User: How does a small helical protein grip a site made mostly of beta strands, where greasy side chains that favor burial lie among charged ones that favor water? The target is a GTP-binding protein from Bacillota.

Target sequence: RHHHHDHGEDCTCGCHDHEHHHHHHADEVFTSWGMETIVPVTRDQLEDILKRLADTKEFGDVLRAKGMLPTENPGEWLYFDLVPQQYEIRQGRPDYTGKVCVIGASLKEEELNSLFGRG

Starting binder: SKEELYRKMQEEAEKIAPFFDNPLAKKALRESVETIRKNFKGLSEEELLEQFIIFIKLIVDMDKKR

Predicted starting complex, target first:
């Protein structure tokens, strides 16, 4: 049978809320966003979209994007590649549907849906 | 140390980039470490490495093939 002192050495004071301190945000991970669409774009519309995507943080921290989209000309589609502050557009062959993929952090999916829908 | 980790990740990004044809995919890979440094300041070394690996996987999925 032993007598134990209450806490001769427990300087931890159990009253601190250090047991689990989260500095990490759930949004601090890389993700992707994508969509398929049949809605045509003009080159001017795509230029405006890509400038906003590359030069602003309206849609999150966008690090890479790629896609191909139909135009009003059924035989001509626009293909693009994008990184921060830089993009390229080129004409290319039709596909079944337009496709867009974006890689980044804290991506704003609703805003991305609107941007590439009818904007 | 995080500085050593960032340096090693940059070395890996430089080793991987030549396997892609697209110049912008290469650029995204080469610049990824600076982006991680700027955007994920609160993450541990293990978490930072995890995010780097995730980014590489996302780029491979996007740029390697359909």
């Amino acid at each position: 049978r032993h007598h134990h002192h209450d806490h001769g050495e427990d300087c931890t004071c159990g009253c601190h809320d250090h047991e689990h301190h989260h500095h990490h945000h759930a949004d601090e991970v890389f993700t992707s966003w994508g969509m398929e669409t049949i809605v045509p774009v003009t080159r001017d519309q795509l230029e405006d979209i890509l400038k906003r995507l590359a030069d602003t943080k309206e849609f999150g921290d966008v690090l890479r994007a790629k896609g191909m989209l139909p135009t009003e000309n059924p035989g001509e589609w626009l293909y693009f590649d994008l990184v921060p502050q830089q993009y390229e557009i080129r004409q290319g062959r039709p596909d079944y549907t337009g496709k867009v993929c974006v890689i980044g952090a804290s991506l704003k999916e609703e805003e991305l849906n609107s941007l590439f829908g009818r904007g | 140390s995080k500085e050593e980790l960032y340096r090693k990740m940059q070395e890996e990004a430089e080793k991987i980039a030549p396997f892609f044809d697209n110049p912008l995919a290469k650029k995204a890979l080469r610049e990824s470490v600076e982006t991680i440094r700027k955007n994920f300041k609160g993450l541990s070394e293990e978490e930072l490495l995890e995010q780097f690996i995730i980014f590489i996987k996302l780029i491979v999925d996007m740029d390697k093939k359909r």

Reply: It has to cover the nonpolar groups while leaving the charges water or a partner. The target offers Phe30, Leu63, Val83 and Ile103 alongside Arg64 and Asp81, and the binder faces them mainly with its second and third helices. Every structure and binding outcome here comes from modelling, not measurement.

User: Is a variant changing binder leucine 24 to phenylalanine and isoleucine 36 to valine predicted to bind more strongly?

Reply: Yes, it appears to. Phe24 keeps the leucine's contacts with target Asp81, Leu82, Val83, Gln86 and Glu88 and adds Tyr87, while Val36 still meets target Phe30. The broader ring may cover the strands better, though neither change is tested alone. This becomes the parent sequence.

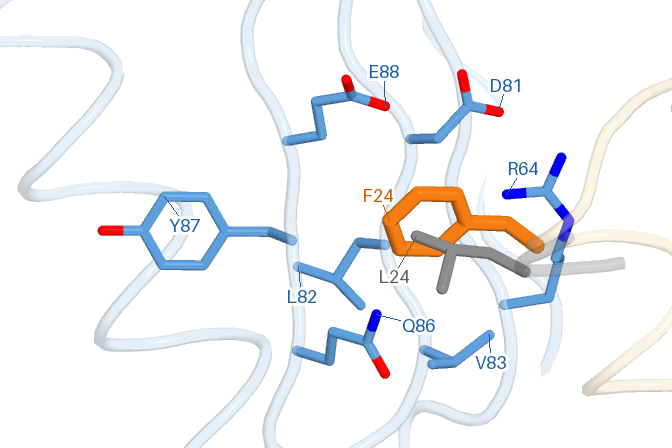
Leucine 24 to phenylalanine near target Val83 and Tyr87, with the old side chain gray, the new one orange and target residues blue. These views use one predicted model apiece and draw its polar contacts as dashes; only those that persist from model to model count as bonds in the text.

User: Say whether binding rises with threonine 35 to tyrosine, leucine 58 to methionine, isoleucine 59 to glutamine and aspartate 63 to glutamine.

Reply: It doesn't; predicted binding falls sharply. Binder Gln63 gives up salt bridges to target Arg64 and Lys66, Gln59 loses target Ile103, and Tyr35 leaves target Phe30. Met58 keeps the leucine's partners. New hydrogen bonds to target Asp61 and Arg64 apparently cannot compensate.

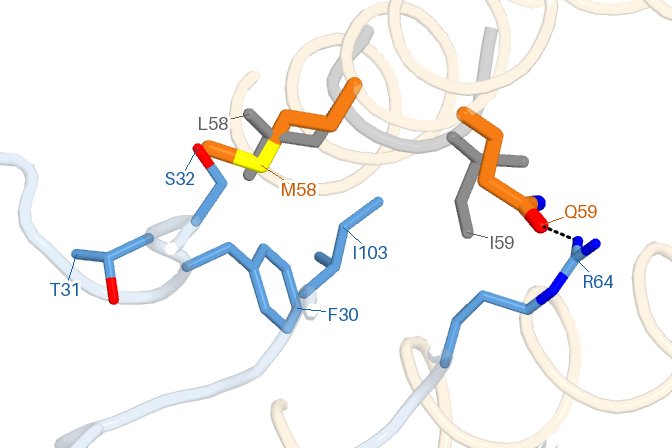
Leucine 58 to methionine and isoleucine 59 to glutamine, with target Phe30, Arg64 and Ile103.

User: If we change asparagine 39 to leucine, phenylalanine 40 to leucine, isoleucine 54 to arginine and lysine 65 to serine, do we lose affinity?

Reply: No, we are predicted to gain it. Leu39 reaches target Leu63, a nonpolar pairing the asparagine lacked, and Ser65 makes a backbone hydrogen bond to target Lys66. Leu40 retains target Val29 and Phe30 but loses Glu28, while Arg54 only grazes Glu28 and Phe30. The credit cannot be divided, and all four join the parent sequence.

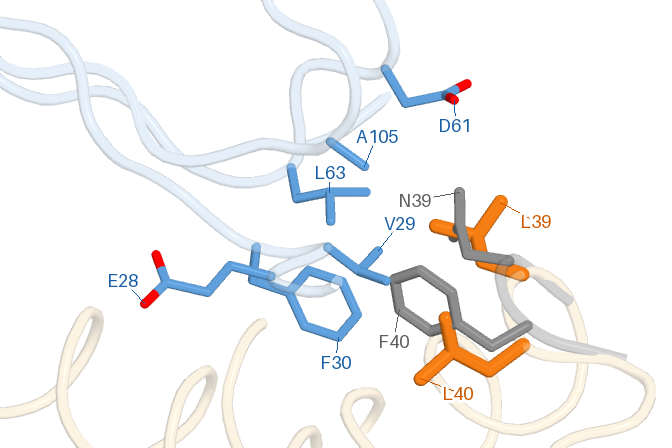
Phenylalanine 40 to leucine and asparagine 39 to leucine, with target Val29, Phe30 and Leu63.

User: Is the variant with phenylalanine 24 to tryptophan, arginine 54 to asparagine and serine 65 to asparagine predicted to bind more strongly?

Reply: No, it appears to bind far more weakly. Trp24 keeps the ring's contacts and adds a hydrogen bond to target Glu88, but neither asparagine holds on to the target. Those losses may contribute, though they hardly explain so large a drop.

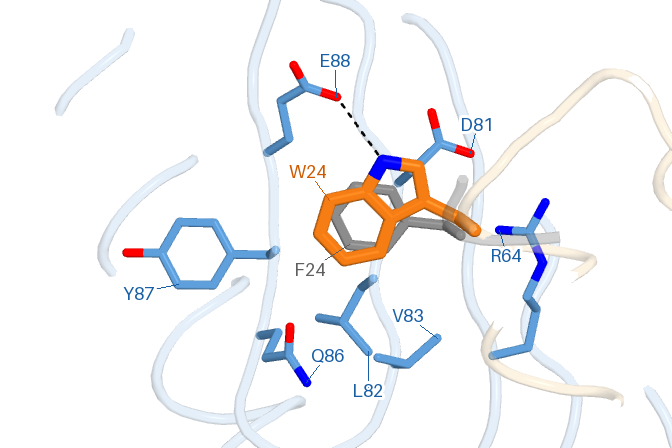
Phenylalanine 24 to tryptophan, with target Asp81, Tyr87 and Glu88.

User: Do serine 32 to alanine, leucine 49 to methionine and arginine 66 to glutamine raise binding?

Reply: They don't; predicted binding is flat. Binder positions 32 and 49 stay off the target. Gln66 removes a positive charge near target Arg93 and brushes target Lys66, to no evident benefit. The parent sequence stays.

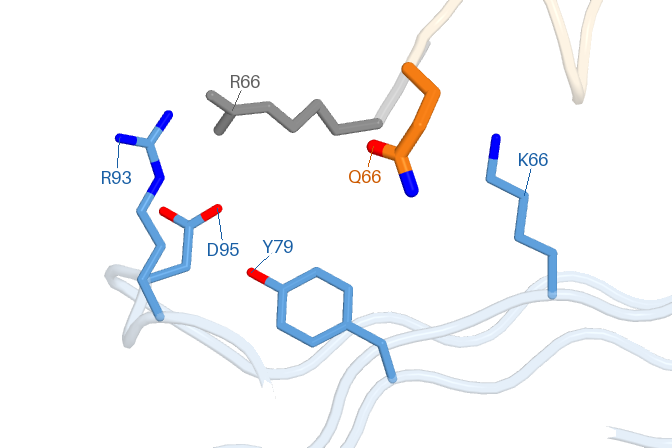
Arginine 66 to glutamine, with target Lys66 and Arg93.

User: If we change asparagine 22 to methionine and arginine 66 to lysine, do we lose affinity?

Reply: Yes, predicted affinity falls steeply. Met22 touches target Asp81 but cannot replace the asparagine's hydrogen bond, which may leave that carboxylate poorly satisfied. Binder Phe24 also loses target Leu82, while Lys66 merely skims the target.

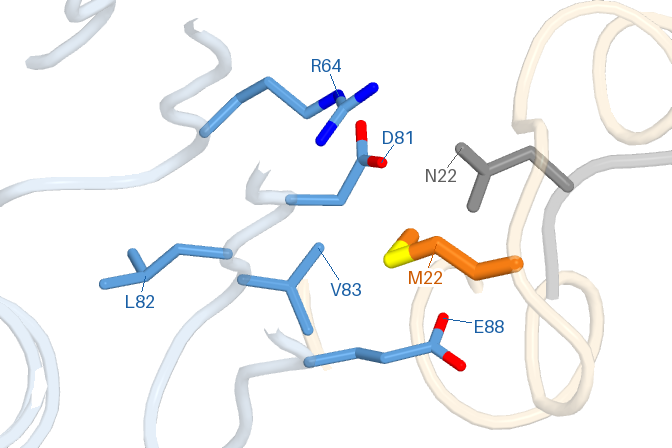
Asparagine 22 to methionine, with target Asp81 and Leu82.

User: Is the asparagine 22 to lysine, leucine 40 to glutamine variant predicted to bind more strongly?

Reply: No, it appears weaker. Lys22 forms a salt bridge with target Asp81 but also sits near the like charge of target Arg90. Gln40 keeps target Val29 and Phe30, though its amide probably suits them less well than leucine does.

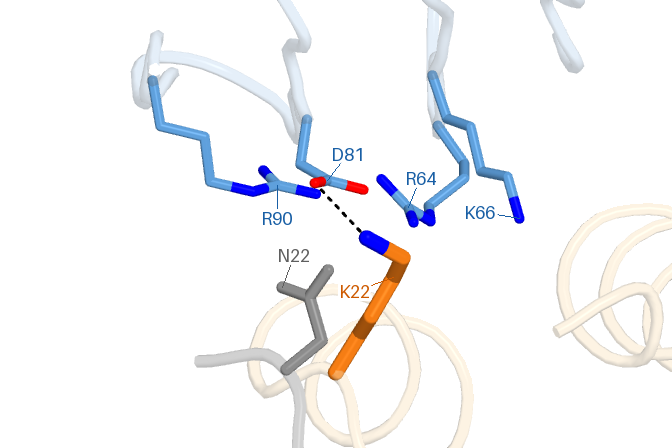
Asparagine 22 to lysine, with target Asp81 and Arg90.

User: Say whether leucine 39 to methionine, phenylalanine 55 to asparagine and methionine 62 to serine raise binding.

Reply: They don't; the prediction is far worse, with no reliable placement of the binder. In the parent sequence, Leu39 meets target Leu63, Phe55 covers target Phe30, Leu63 and Ile103, and Met62 spans two target strands, around Ala65 and Val102. Small polar residues at 55 and 62 plausibly hollow out this core.

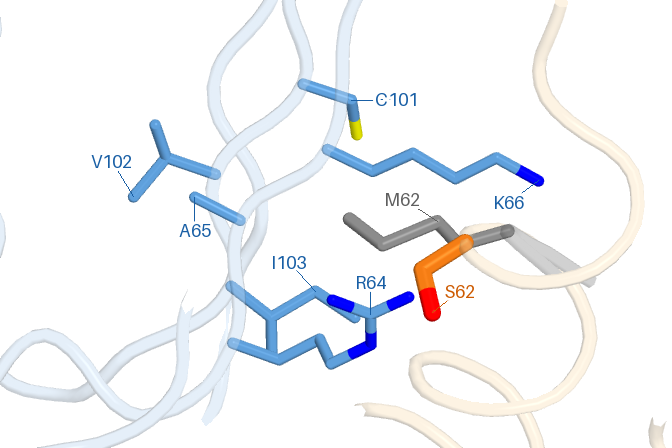
Methionine 62 to serine, laid onto the earlier design's pose, with target Ala65, Cys101 and Ile103.

User: Do we lose affinity with asparagine 22 to histidine, phenylalanine 24 to isoleucine and methionine 62 to valine?

Reply: Yes, it is expected to fall. His22 hydrogen-bonds to target Asp81, Glu88 and Arg90, and Ile24 keeps the ring's partners. The shorter Val62, however, loses target Arg64, Ala65 and Val102, which may outweigh the new bonds.

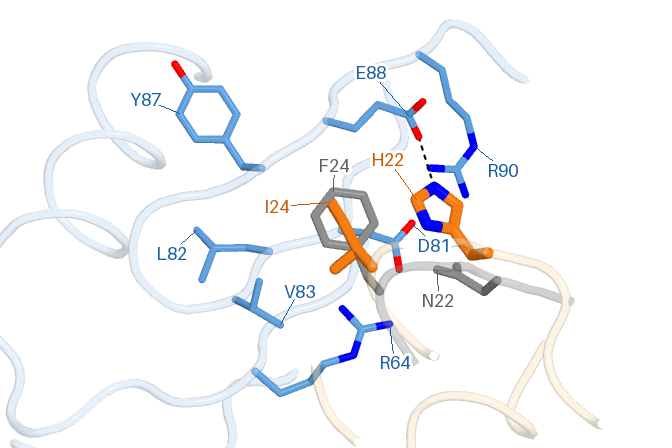
Phenylalanine 24 to isoleucine and asparagine 22 to histidine, with target Asp81, Glu88 and Arg90.

User: Is a variant with lysine 27 to proline, valine 36 to lysine and leucine 39 to phenylalanine predicted to bind more strongly?

Reply: No, it appears much weaker. Pro27 loses target Val83 and may distort its helix. Lys36 loses target Phe30, and Phe39 trades target Leu63 for Asp61 and Ala105. Giving up those nonpolar partners is a likely cost.

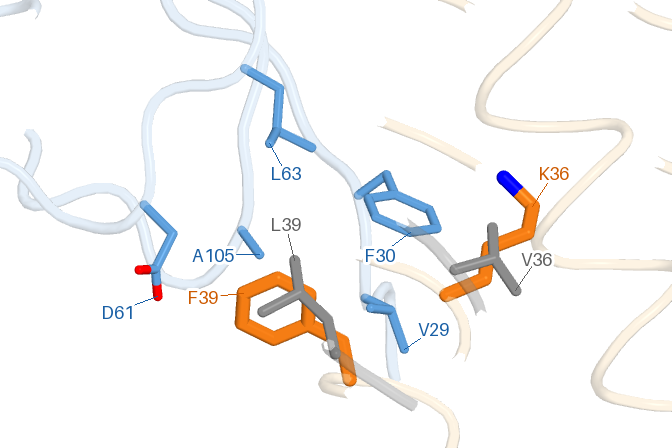
Leucine 39 to phenylalanine and valine 36 to lysine, with target Phe30, Asp61 and Leu63.

User: Do alanine 28 to histidine and valine 36 to arginine raise binding?

Reply: They don't; predicted binding drops greatly, and the model finds no trustworthy arrangement. Binder Ala28 lies at the edge of target Arg64 and Val83, and Val36 rests against target Phe30. Bulky polar replacements may not fit there.

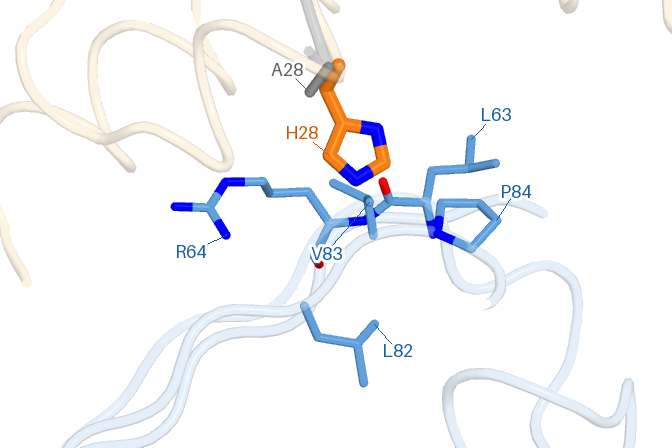
Alanine 28 to histidine, laid onto the earlier design's pose, with target Arg64 and Val83.

User: If we change alanine 25 to lysine and leucine 58 to valine, do we lose affinity?

Reply: Yes, the predicted loss is large. Val58 keeps target Ile103 but no longer reaches Phe30 or Thr31, suggesting it is too short. Lys25 loses the alanine's faint touch on target Arg64, and binder Asn22 and Leu40 also lose their partners.

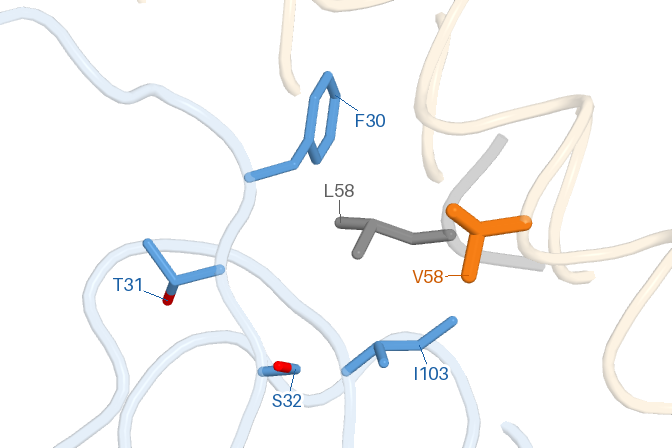
Leucine 58 to valine, with target Phe30, Thr31 and Ile103.

User: Is stronger binding predicted for asparagine 22 to histidine, phenylalanine 55 to isoleucine, leucine 58 to isoleucine and aspartate 63 to tyrosine?

Reply: No, it appears far weaker, and the binder's position is too uncertain to read contacts. Tyrosine cannot keep binder Asp63's salt bridge to target Arg64. The isoleucines, branched near the backbone, may also fit poorly over target Phe30 and Ile103.

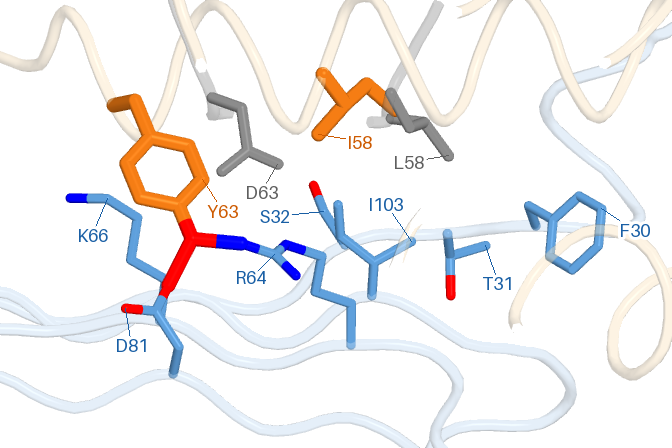
Aspartate 63 to tyrosine and leucine 58 to isoleucine, with target Phe30, Arg64 and Ile103.

User: Say whether leucine 40 to glutamate and serine 65 to glutamate raise binding.

Reply: They don't; they lower predicted binding markedly, and the binder shifts. Glu40 loses target Val29 and Phe30, and Glu65 loses the backbone bond to target Lys66. A carboxylate is probably unwelcome on that greasy patch beside target Glu28.

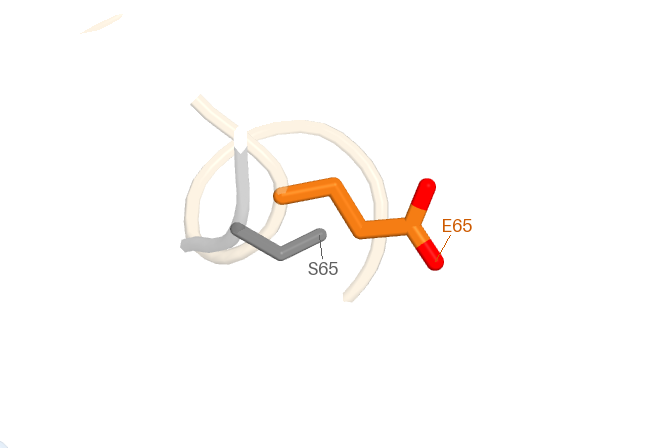
Serine 65 to glutamate, with the old binder laid onto the new pose and no target residue near enough to draw.

User: Do we lose affinity with lysine 27 to valine and phenylalanine 55 to tyrosine?

Reply: No, predicted affinity is kept. Val27 still meets target Val83, and Tyr55 still covers target Phe30, Leu63 and Ile103, so preserving nonpolar contact seems sufficient. With no gain, the parent sequence stands.

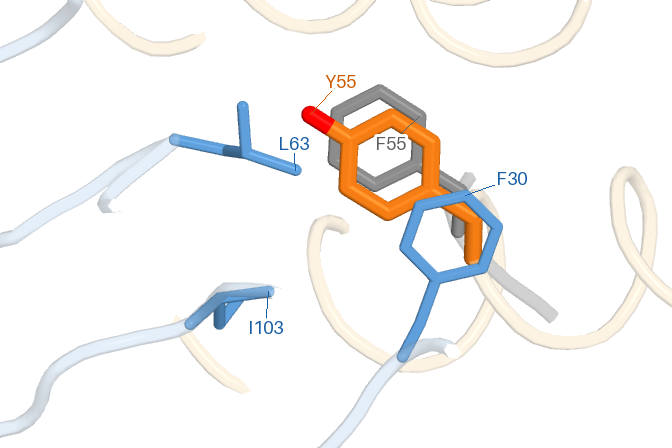
Phenylalanine 55 to tyrosine, with target Phe30, Leu63 and Ile103.

User: Is the variant with proline 18 to glutamate, glutamine 51 to asparagine and phenylalanine 55 to leucine predicted to bind more strongly?

Reply: Yes, it appears to. Asn51 keeps target Val29 and Phe30, Leu55 keeps Phe30 and Leu63 but loses Ile103, and binder Ala28 settles against target Arg64. Position 18 stays off the target, though replacing proline might steady the first helix. The contacts do not clearly explain the gain. This is the new parent sequence.

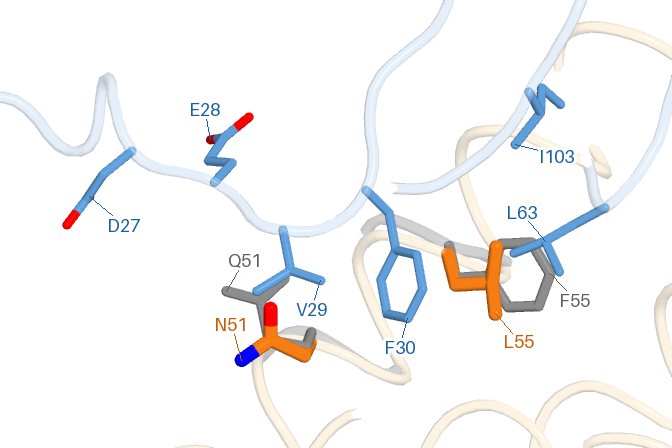
Glutamine 51 to asparagine and phenylalanine 55 to leucine, with target Val29, Phe30 and Leu63.

User: Do lysine 27 to glutamate, alanine 28 to asparagine and leucine 58 to phenylalanine raise binding?

Reply: They don't; predicted binding falls a long way. Glu27 loses target Val83 and a hydrogen bond to target Gln86, and Asn28 swaps target Arg64 for Val83. Phe58 adds target Ser32 to the leucine's partners, but wider contact need not mean a better fit.

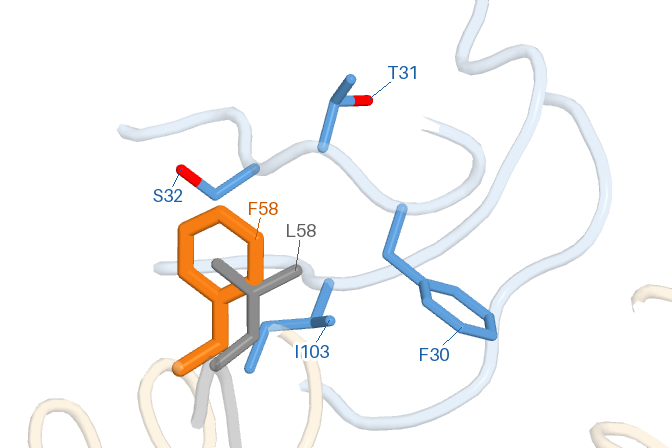
Leucine 58 to phenylalanine, with target Phe30, Ser32 and Ile103.

User: If we change threonine 35 to leucine and leucine 58 to threonine, do we lose affinity?

Reply: Yes, predicted affinity falls heavily. Leu35 keeps target Phe30 and Leu63, but Thr58, like valine, retains only target Ile103. Binder Asn51 and Arg54 also let go of target Phe30, suggesting that this end of the interface loosens.

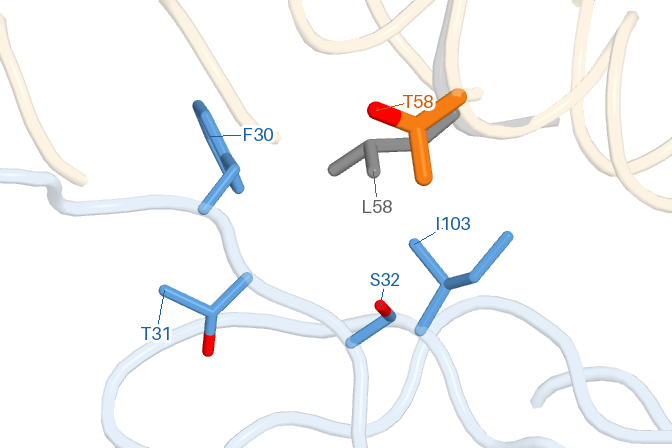
Leucine 58 to threonine, with target Phe30, Thr31 and Ile103.

User: Which design comes out best, and what does this target want?

Reply: The parent sequence carrying Glu18, Phe24, Val36, Leu39, Leu40, Asn51, Arg54, Leu55 and Ser65 has a confidently modelled interface and is predicted to bind far better than the start.

Final binder: SKEELYRKMQEEAEKIAEFFDNPFAKKALRESVETVRKLLKGLSEEELLENFIRLIKLIVDMDKSR

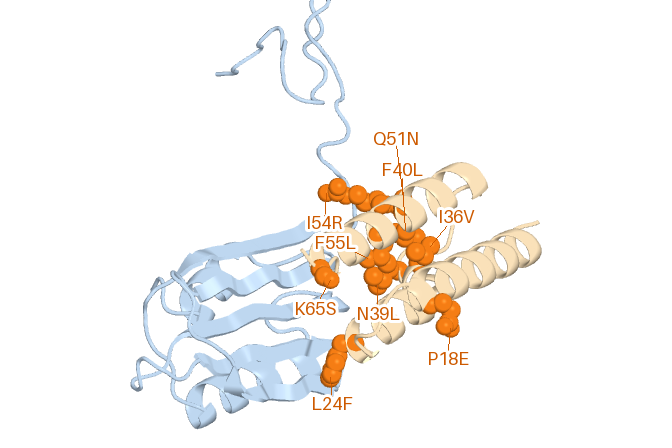
The final complex, with the target pale blue, the binder pale orange and side chains that differ from the start as orange spheres.

The predictions favor nonpolar cover over target Phe30, Leu63 and Ile103, from binder Val36, Leu40, Leu55 and Leu58, with Thr35 alongside. Position 55 also accepts an aromatic ring, whereas every variant replacing Leu58 fares far worse, though always with other changes. The long binder Met62 spans two strands, and Phe24 covers the target stretch from Asp81 to Glu88.

Around these, the predictions favor matched polar groups: binder Asn22 with target Asp81, Lys27 with Gln86, Asp63 with Arg64, and Arg54 with Glu28, a salt bridge in the final model. They suggest keeping binder position 28 small and avoiding charges at 36 and 40, short side chains at 58 and 62, and hydrogen bonds gained at the expense of nonpolar contact.